Engineer: The target is a DUF1573 domain-containing protein from Bacteroidota.

Target sequence: MFLAAMTIQAQDKPATPHDSIVFAATTHDYGTIVQASDGSCVFAFTNKGKAPIVLNDVKASCGCTVPEWTRTPVAPGEKGSIKVTYNTNNIGAFTKSITVNSNAVNSPLVLIIKGTVTAKQ

Starting minibinder sequence: GLSEEEREFRIEILSNILGALFDLAHRYARRIEELKEKAKSGSKKYARLAKRYMKYLDEIASYWLMYDRMKRELEAQ

All structures and binding effects here are model predictions, so experiments might show something different.

The first design is A25R+M54L+D58E+L65Q. On the target, the binder's Ala25 touches Pro73, its Met54 and Asp58 meet Arg71, and its Leu65 lies against Val54, Asn56 and Asn103. Are these replacements expected to increase affinity?

Analyst: No; a large decrease is expected. No reliable bound pose emerges. Crowding at binder position 25 or lost hydrophobic contact at 65 could be responsible.

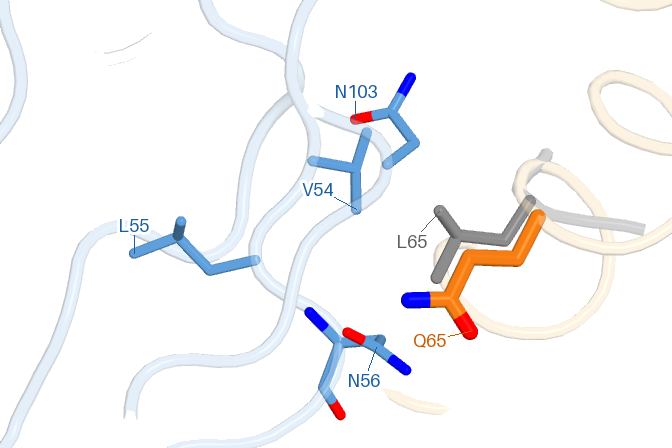
Binder L65Q beside target Val54, Asn56 and Asn103, with the old side chain gray, the new one orange and target residues blue. In every panel, a dashed line is a polar contact in that particular model; the discussion ignores those that don't recur across predictions.

Engineer: The binder's Phe22 touches target Pro73 and Ala75, and its Arg72 hydrogen-bonds to the backbone of target Asn103. Any binding penalty from F22M+M54W+L65F+R72S?

Analyst: None is predicted, and no bonus either, so the start remains the running best. The binder sits differently: its Met22 adds target Pro52, its Trp54 covers the patch around target Val54 and Asn103, its Phe65 moves to target Lys50, and its Ser72 has no lasting partner. The new packing may offset what is lost.

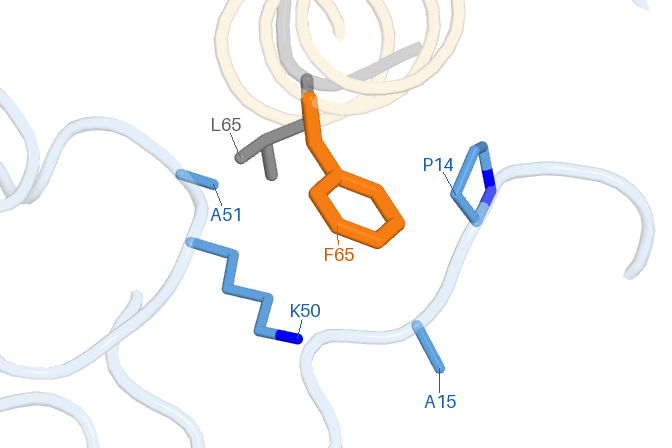
Binder L65F with target Pro14, Ala15, Lys50 and Ala51.

Engineer: Binder His26 touches target Thr72 and Pro73, hydrogen-bonding to the proline's backbone, while binder Leu57 rests on target Arg71 and Thr72. Good or bad for binding: H26F+M54N+L57W+D58W?

Analyst: Very bad, by prediction, with no dependable pose. Phenylalanine cannot make that hydrogen bond, and tryptophan cannot keep binder Asp58's salt bridge to target Arg71. Both losses may matter.

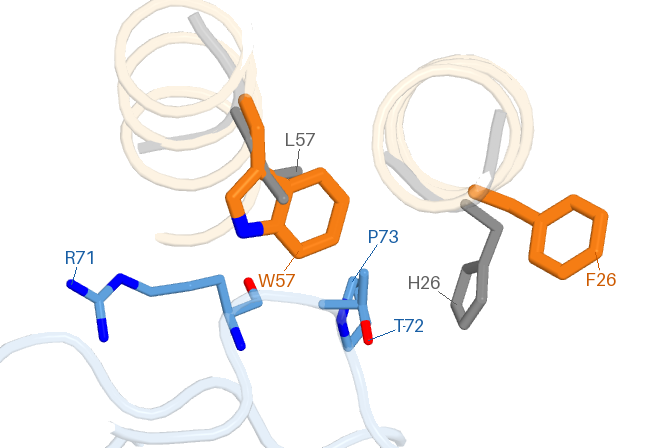
Binder L57W and H26F near target Arg71, Thr72 and Pro73.

Engineer: H26M+L57H+D58Q+R72Y changes residues facing the target's Arg71 to Pro73 loop and Asn103. Does this variant bind more tightly than the running best?

Analyst: No, far less tightly in the prediction, and its placement is uncertain. Removing charge pairing and hydrogen bonding together plausibly leaves too little to orient the binder.

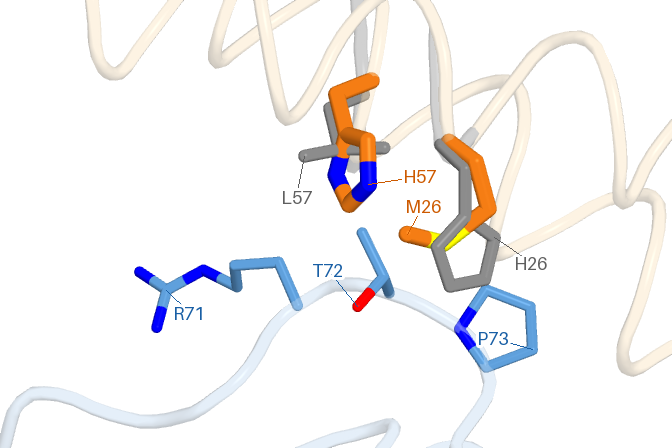
Binder H26M and L57H near target Arg71, Thr72 and Pro73.

Engineer: Binder Trp64 lies on target Pro52, Val54 and Pro73, and binder Met54 on target Arg71. The binder's Ser41 and Lys55 have no regular partners. Does S41N+M54E+K55R+W64F still hold onto the target as well as before?

Analyst: Yes, and it is predicted to hold far better, becoming the running best. Binder Phe64 keeps tryptophan's partners, while the other new residues make no lasting contact. A smaller ring may fit this hydrophobic patch better, but the contacts don't reveal which replacement helps.

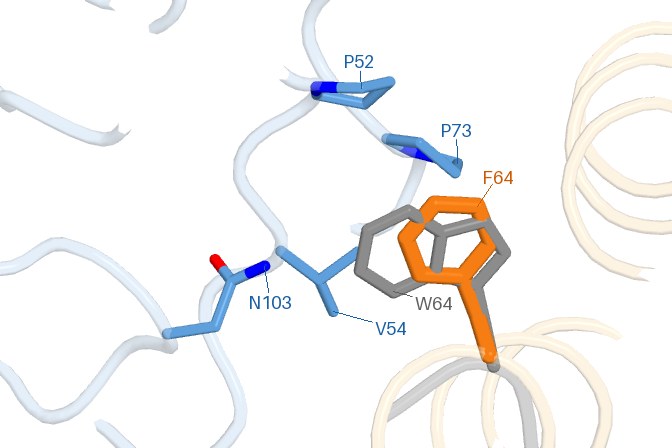
Binder W64F with target Pro52, Val54 and Pro73.

Engineer: In that design, binder Asp68 hydrogen-bonds to target Asn103, and binder Leu57, Phe64 and Leu65 supply nonpolar packing. So if I introduce L57F+F64I+L65Q+D68S, does binding go down?

Analyst: Yes, predicted binding drops sharply, leaving no trustworthy pose. Losing both the ring and the leucine beside target Val54 may undo the hydrophobic center of the interface.

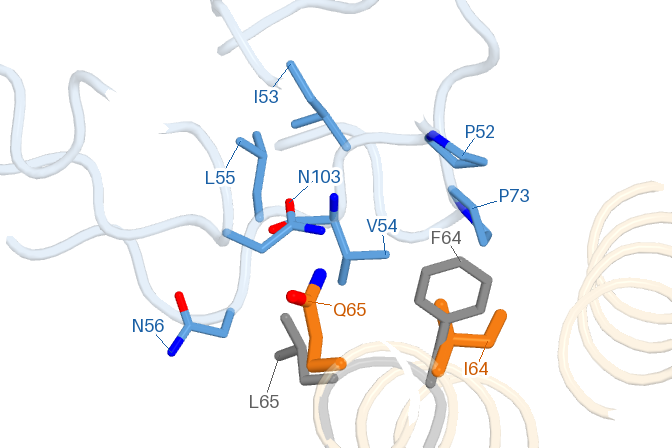
Binder L65Q and F64I with target Pro52, Val54, Pro73 and Asn103.

Engineer: In the running best, binder Phe22 also touches target Pro52, and binder Arg72 also forms a salt bridge with target Asp19. Is F22Q+F64Y+L65H+R72F expected to increase affinity?

Analyst: No; a large decrease is expected, with no clear docking. More polar residues at binder positions 22 and 65, or the missing arginine, could explain it, though no replacement can be judged separately.

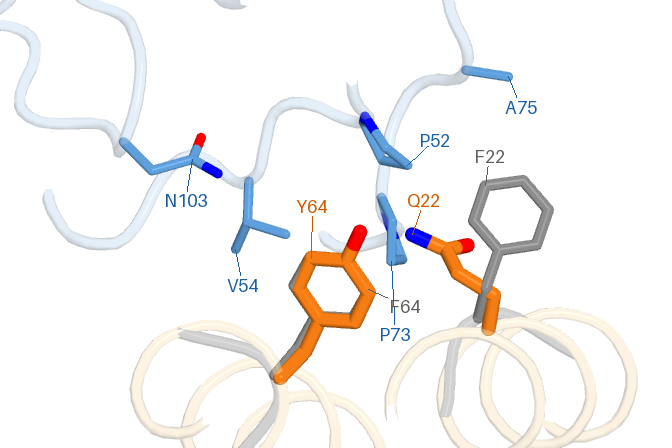
Binder F22Q and F64Y with target Pro52, Val54, Pro73 and Ala75.

Engineer: Binder Phe22 and His26 share target Pro73, while binder Leu65 and Arg72 share target Asn103. Any binding penalty from F22Y+H26E+L65N+R72K?

Analyst: Yes, a heavy computed penalty, and no convincing complex. The replacements at binder positions 22 and 72 are conservative, so suspicion falls more on the lost histidine and leucine.

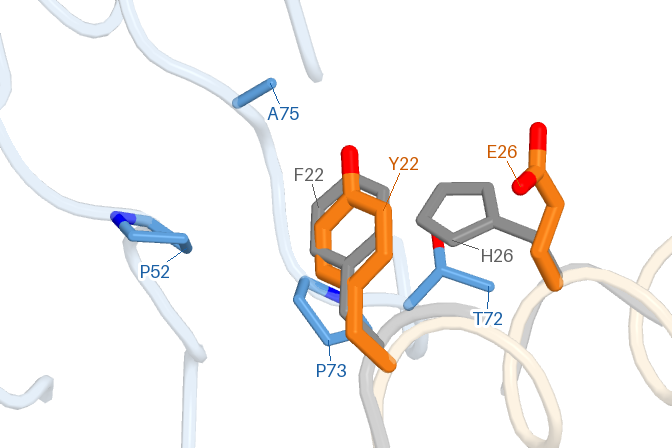
Binder F22Y and H26E near target Pro52, Thr72, Pro73 and Ala75.

Engineer: Binder Ala61 only grazes target Val54 and Arg71, and binder Leu65 meets target Val54, Asn56 and Asn103. Good or bad for binding: A61L+L65F?

Analyst: Bad, by a wide predicted margin. Binder Leu61 reaches target Pro73, but binder Phe65 loses target Val54, and binder Leu57 leaves target Arg71 and Thr72. The added bulk probably props the second helix away from its partners.

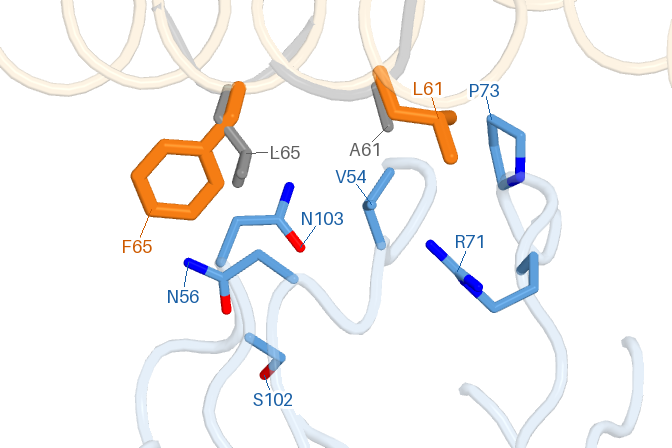
Binder L65F and A61L with target Val54, Asn56, Pro73 and Asn103.

Engineer: L57F+L65F replaces the leucines lying against target Arg71 and Val54, respectively. Does this variant bind more tightly than the running best?

Analyst: No, much less tightly as modelled, without a settled pose. Rigid rings may fit poorly where leucines sit. The earlier design that tolerates binder Phe65 docks differently.

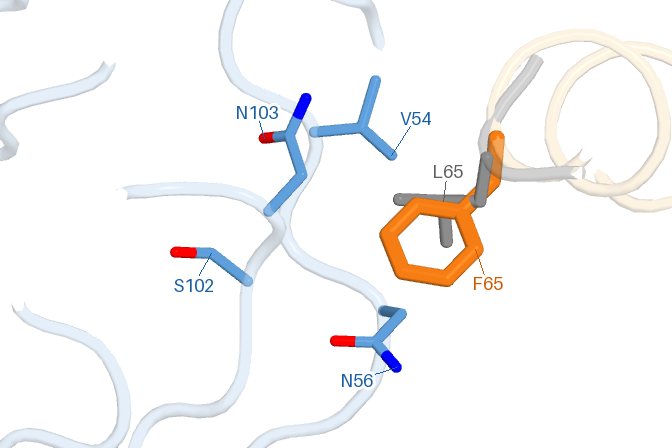
Binder L65F beside target Val54, Asn56 and Asn103.

Engineer: F22Y+L57I+D58S+L65Q alters packing around target Pro73, Thr72 and Val54, and the salt bridge to target Arg71. Does it still hold on as well as before?

Analyst: No, it is expected to hold far less well, and no reliable arrangement appears. Serine lacks aspartate's charge and glutamine is more polar than leucine, so electrostatics and packing may both suffer.

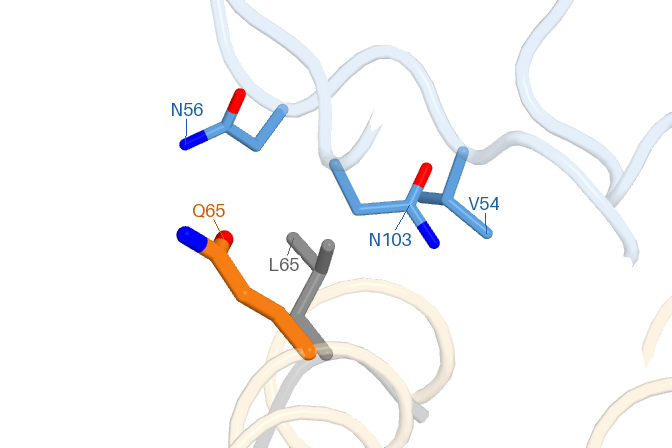
Binder L65Q beside target Val54, Asn56 and Asn103.

Engineer: Binder Gln replacing Asn16 alters a position with no stable target contact, whereas binder Phe64 sits on target Pro52, Val54 and Pro73. So if I introduce N16Q+F64Y, does binding go down?

Analyst: No, predicted binding goes up, and this becomes the running best. Binder Tyr64 keeps the same partners and binder Gln16 gains none, so the contacts don't explain the gain. It does suggest that the earlier loss involving F64Y depends on the accompanying replacements.

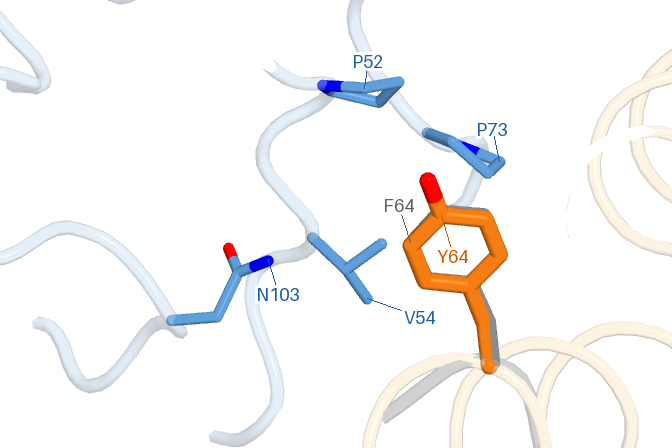
Binder F64Y with target Pro52, Val54 and Pro73.

Engineer: Binder Ala25 touches target Pro73, binder Asp68 hydrogen-bonds to target Asn103, and binder Leu49 and Arg69 lack steady partners. Is adding A25S+L49K+D68Y+R69L expected to increase affinity?

Analyst: Yes, an increase is expected, and this is now the running best. The binder shifts, setting its Tyr68 on target Ala51 and Pro52 and its Ser25 on target Thr72; its Lys49 and Leu69 stay unengaged. Salt bridges form from binder Lys36 to target Glu68 and from binder Glu54 to target Arg71. Together these apparently outweigh losing binder His26's hydrogen bond and binder Phe22's contacts with target Pro52 and Ala75.

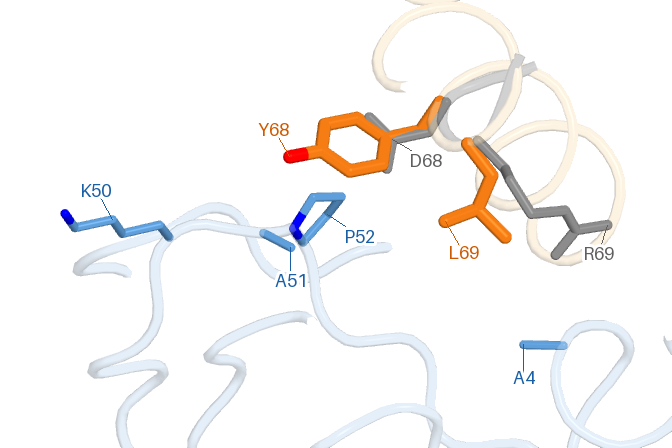
Binder D68Y and R69L with target Lys50, Ala51 and Pro52.

Engineer: Binder Glu54 and Leu57 now share target Arg71, binder Tyr68 covers target Ala51 and Pro52, and binder Glu73 has no regular partner. Any binding penalty from E54L+L57I+Y68F+E73K?

Analyst: Yes, a large predicted penalty. The binder docks differently, with its Leu54 just brushing target Asn56, its Ile57 on target Val54, its Phe68 on target Lys50 and its Lys73 free. A weakened grip on target Arg71 may let it slide.

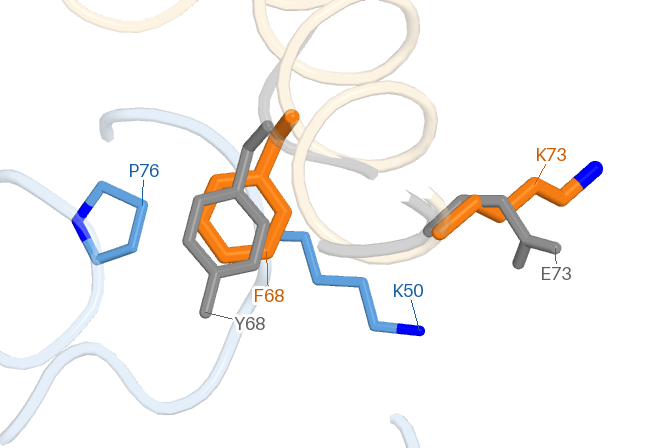
Binder Y68F and E73K with target Lys50 and Pro76.

Engineer: Binder Lys36 pairs with target Glu68, while binder Leu57 and Tyr68 lean on separate target loops. Good or bad for binding: K36I+L57I+Y68R+E73Q?

Analyst: Very bad in the prediction, with no credible pose. Giving up both that salt bridge and the ring against target Pro52 is a plausible cause.

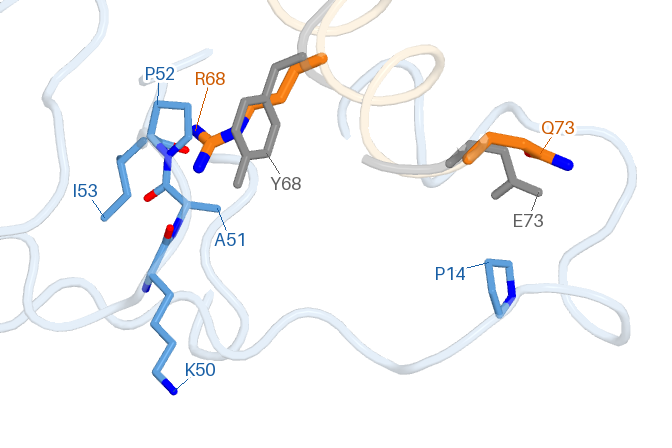
Binder Y68R and E73Q with target Lys50, Ala51 and Pro52.

Engineer: Binder Phe22 now only skims target Pro73, binder Leu57 and Asp58 hold target Arg71, and binder Tyr64 spans target Pro52 and Pro73. Does F22E+L57Y+D58W+Y64E bind more tightly than the running best?

Analyst: No, far less tightly by prediction, and its position is unresolved. A carboxylate likely suits the nonpolar prolines poorly, while large rings may crowd target Arg71.

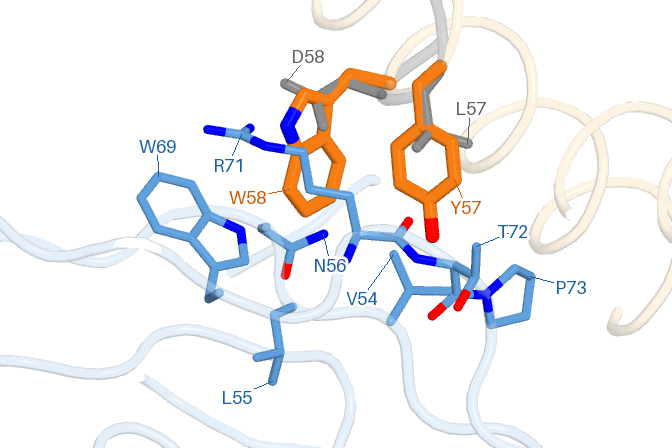
Binder D58W and L57Y with target Val54, Arg71, Thr72 and Pro73.

Engineer: Binder Ala61 now nestles against target Val54 and Pro73, binder Leu65 meets target Val54 and Asn103, and binder Glu54 pairs with target Arg71. Does E54G+A61H+L65W+E73R still hold on as well as before?

Analyst: No, its modelled hold is much weaker, with no well-defined pose. Glycine removes the salt bridge and may loosen the helix, and the rings probably overfill the space around target Val54.

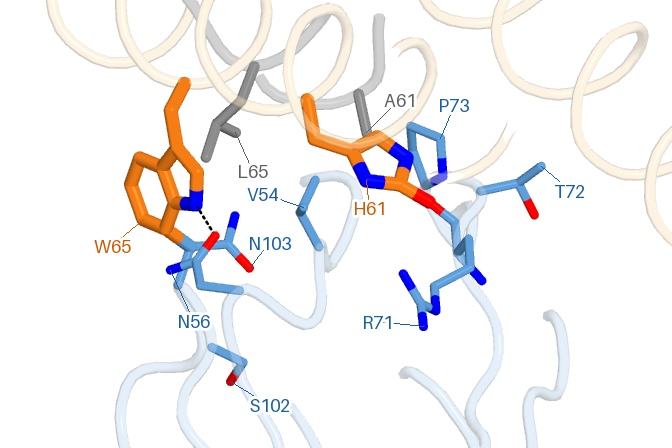
Binder A61H and L65W with target Val54, Pro73 and Asn103.

Engineer: Binder Ser62 has no lasting contact, unlike binder Glu54, Ala61 and Tyr68, whose target partners include Arg71, Pro73 and Pro52. So if I introduce E54L+A61V+S62A+Y68D, does binding go down?

Analyst: Yes, it is predicted to drop. Binder Leu54 hardly reaches target Arg71, binder Val61 keeps only target Val54, and binder Ala62 stays free. The pose shifts, restoring the earlier contacts of binder Phe22, His26 and Asp68 but losing those of binder Ser25 and Lys36. This suggests that the tyrosine packing and added salt bridges make the better arrangement.

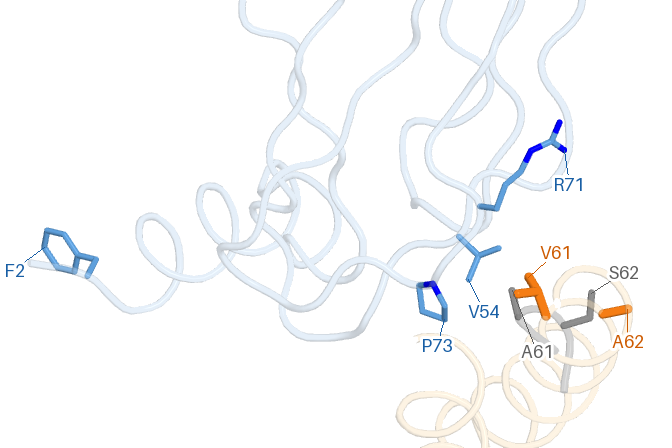
Binder A61V and S62A with target Val54, Arg71 and Pro73.

Engineer: Binder Ala29 lightly touches target Thr72, binder Glu54 pairs with target Arg71, and binder Tyr64 and Tyr68 share target Pro52. Is A29K+E54Q+Y64R+Y68F expected to increase affinity?

Analyst: No; a large decrease is expected, without a dependable pose. Adding positive charge while removing an acid may disfavor the approach to target Arg71, and the target prolines lose an aromatic partner.

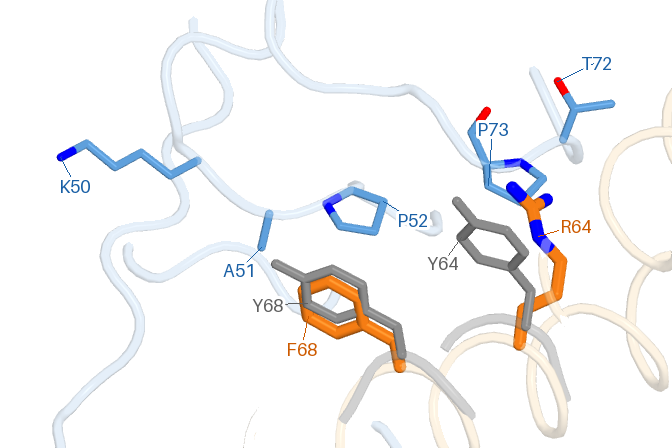
Binder Y68F and Y64R with target Ala51, Pro52 and Pro73.

Engineer: Which design is best overall?

Analyst: The one carrying S41N+M54E+K55R+W64F, then N16Q+F64Y, then A25S+L49K+D68Y+R69L. It is predicted to bind far better than the start, with a confidently modelled interface.

Final sequence: GLSEEEREFRIEILSQILGALFDLSHRYARRIEELKEKAKNGSKKYARKAKRYERYLDEIASYYLMYYLMKRELEAQ

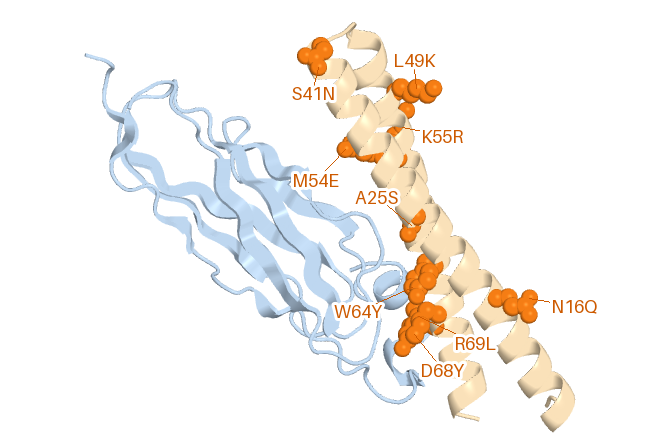
The final complex, with the target pale blue, the binder pale orange and side chains that differ from the start as orange spheres.

Engineer: What does this target want from a binder?

Analyst: The predictions favor nonpolar packing on the target's Ala51, Pro52, Val54 and Pro73. On the binder, that means tyrosine or phenylalanine at 64, tyrosine at 68, a small alanine at 61 and leucine at 65. They also favor surrounding target Arg71 with binder Glu54, Leu57 and Asp58, setting binder Ser25 and His26 against target Thr72, and pairing binder Lys36 with target Glu68.

They disfavor enlarging binder position 61, putting charge at 64, replacing the leucines at 57 and 65, or removing the acids at 54 and 58. Because the replacements always come in groups, each preference remains an inference.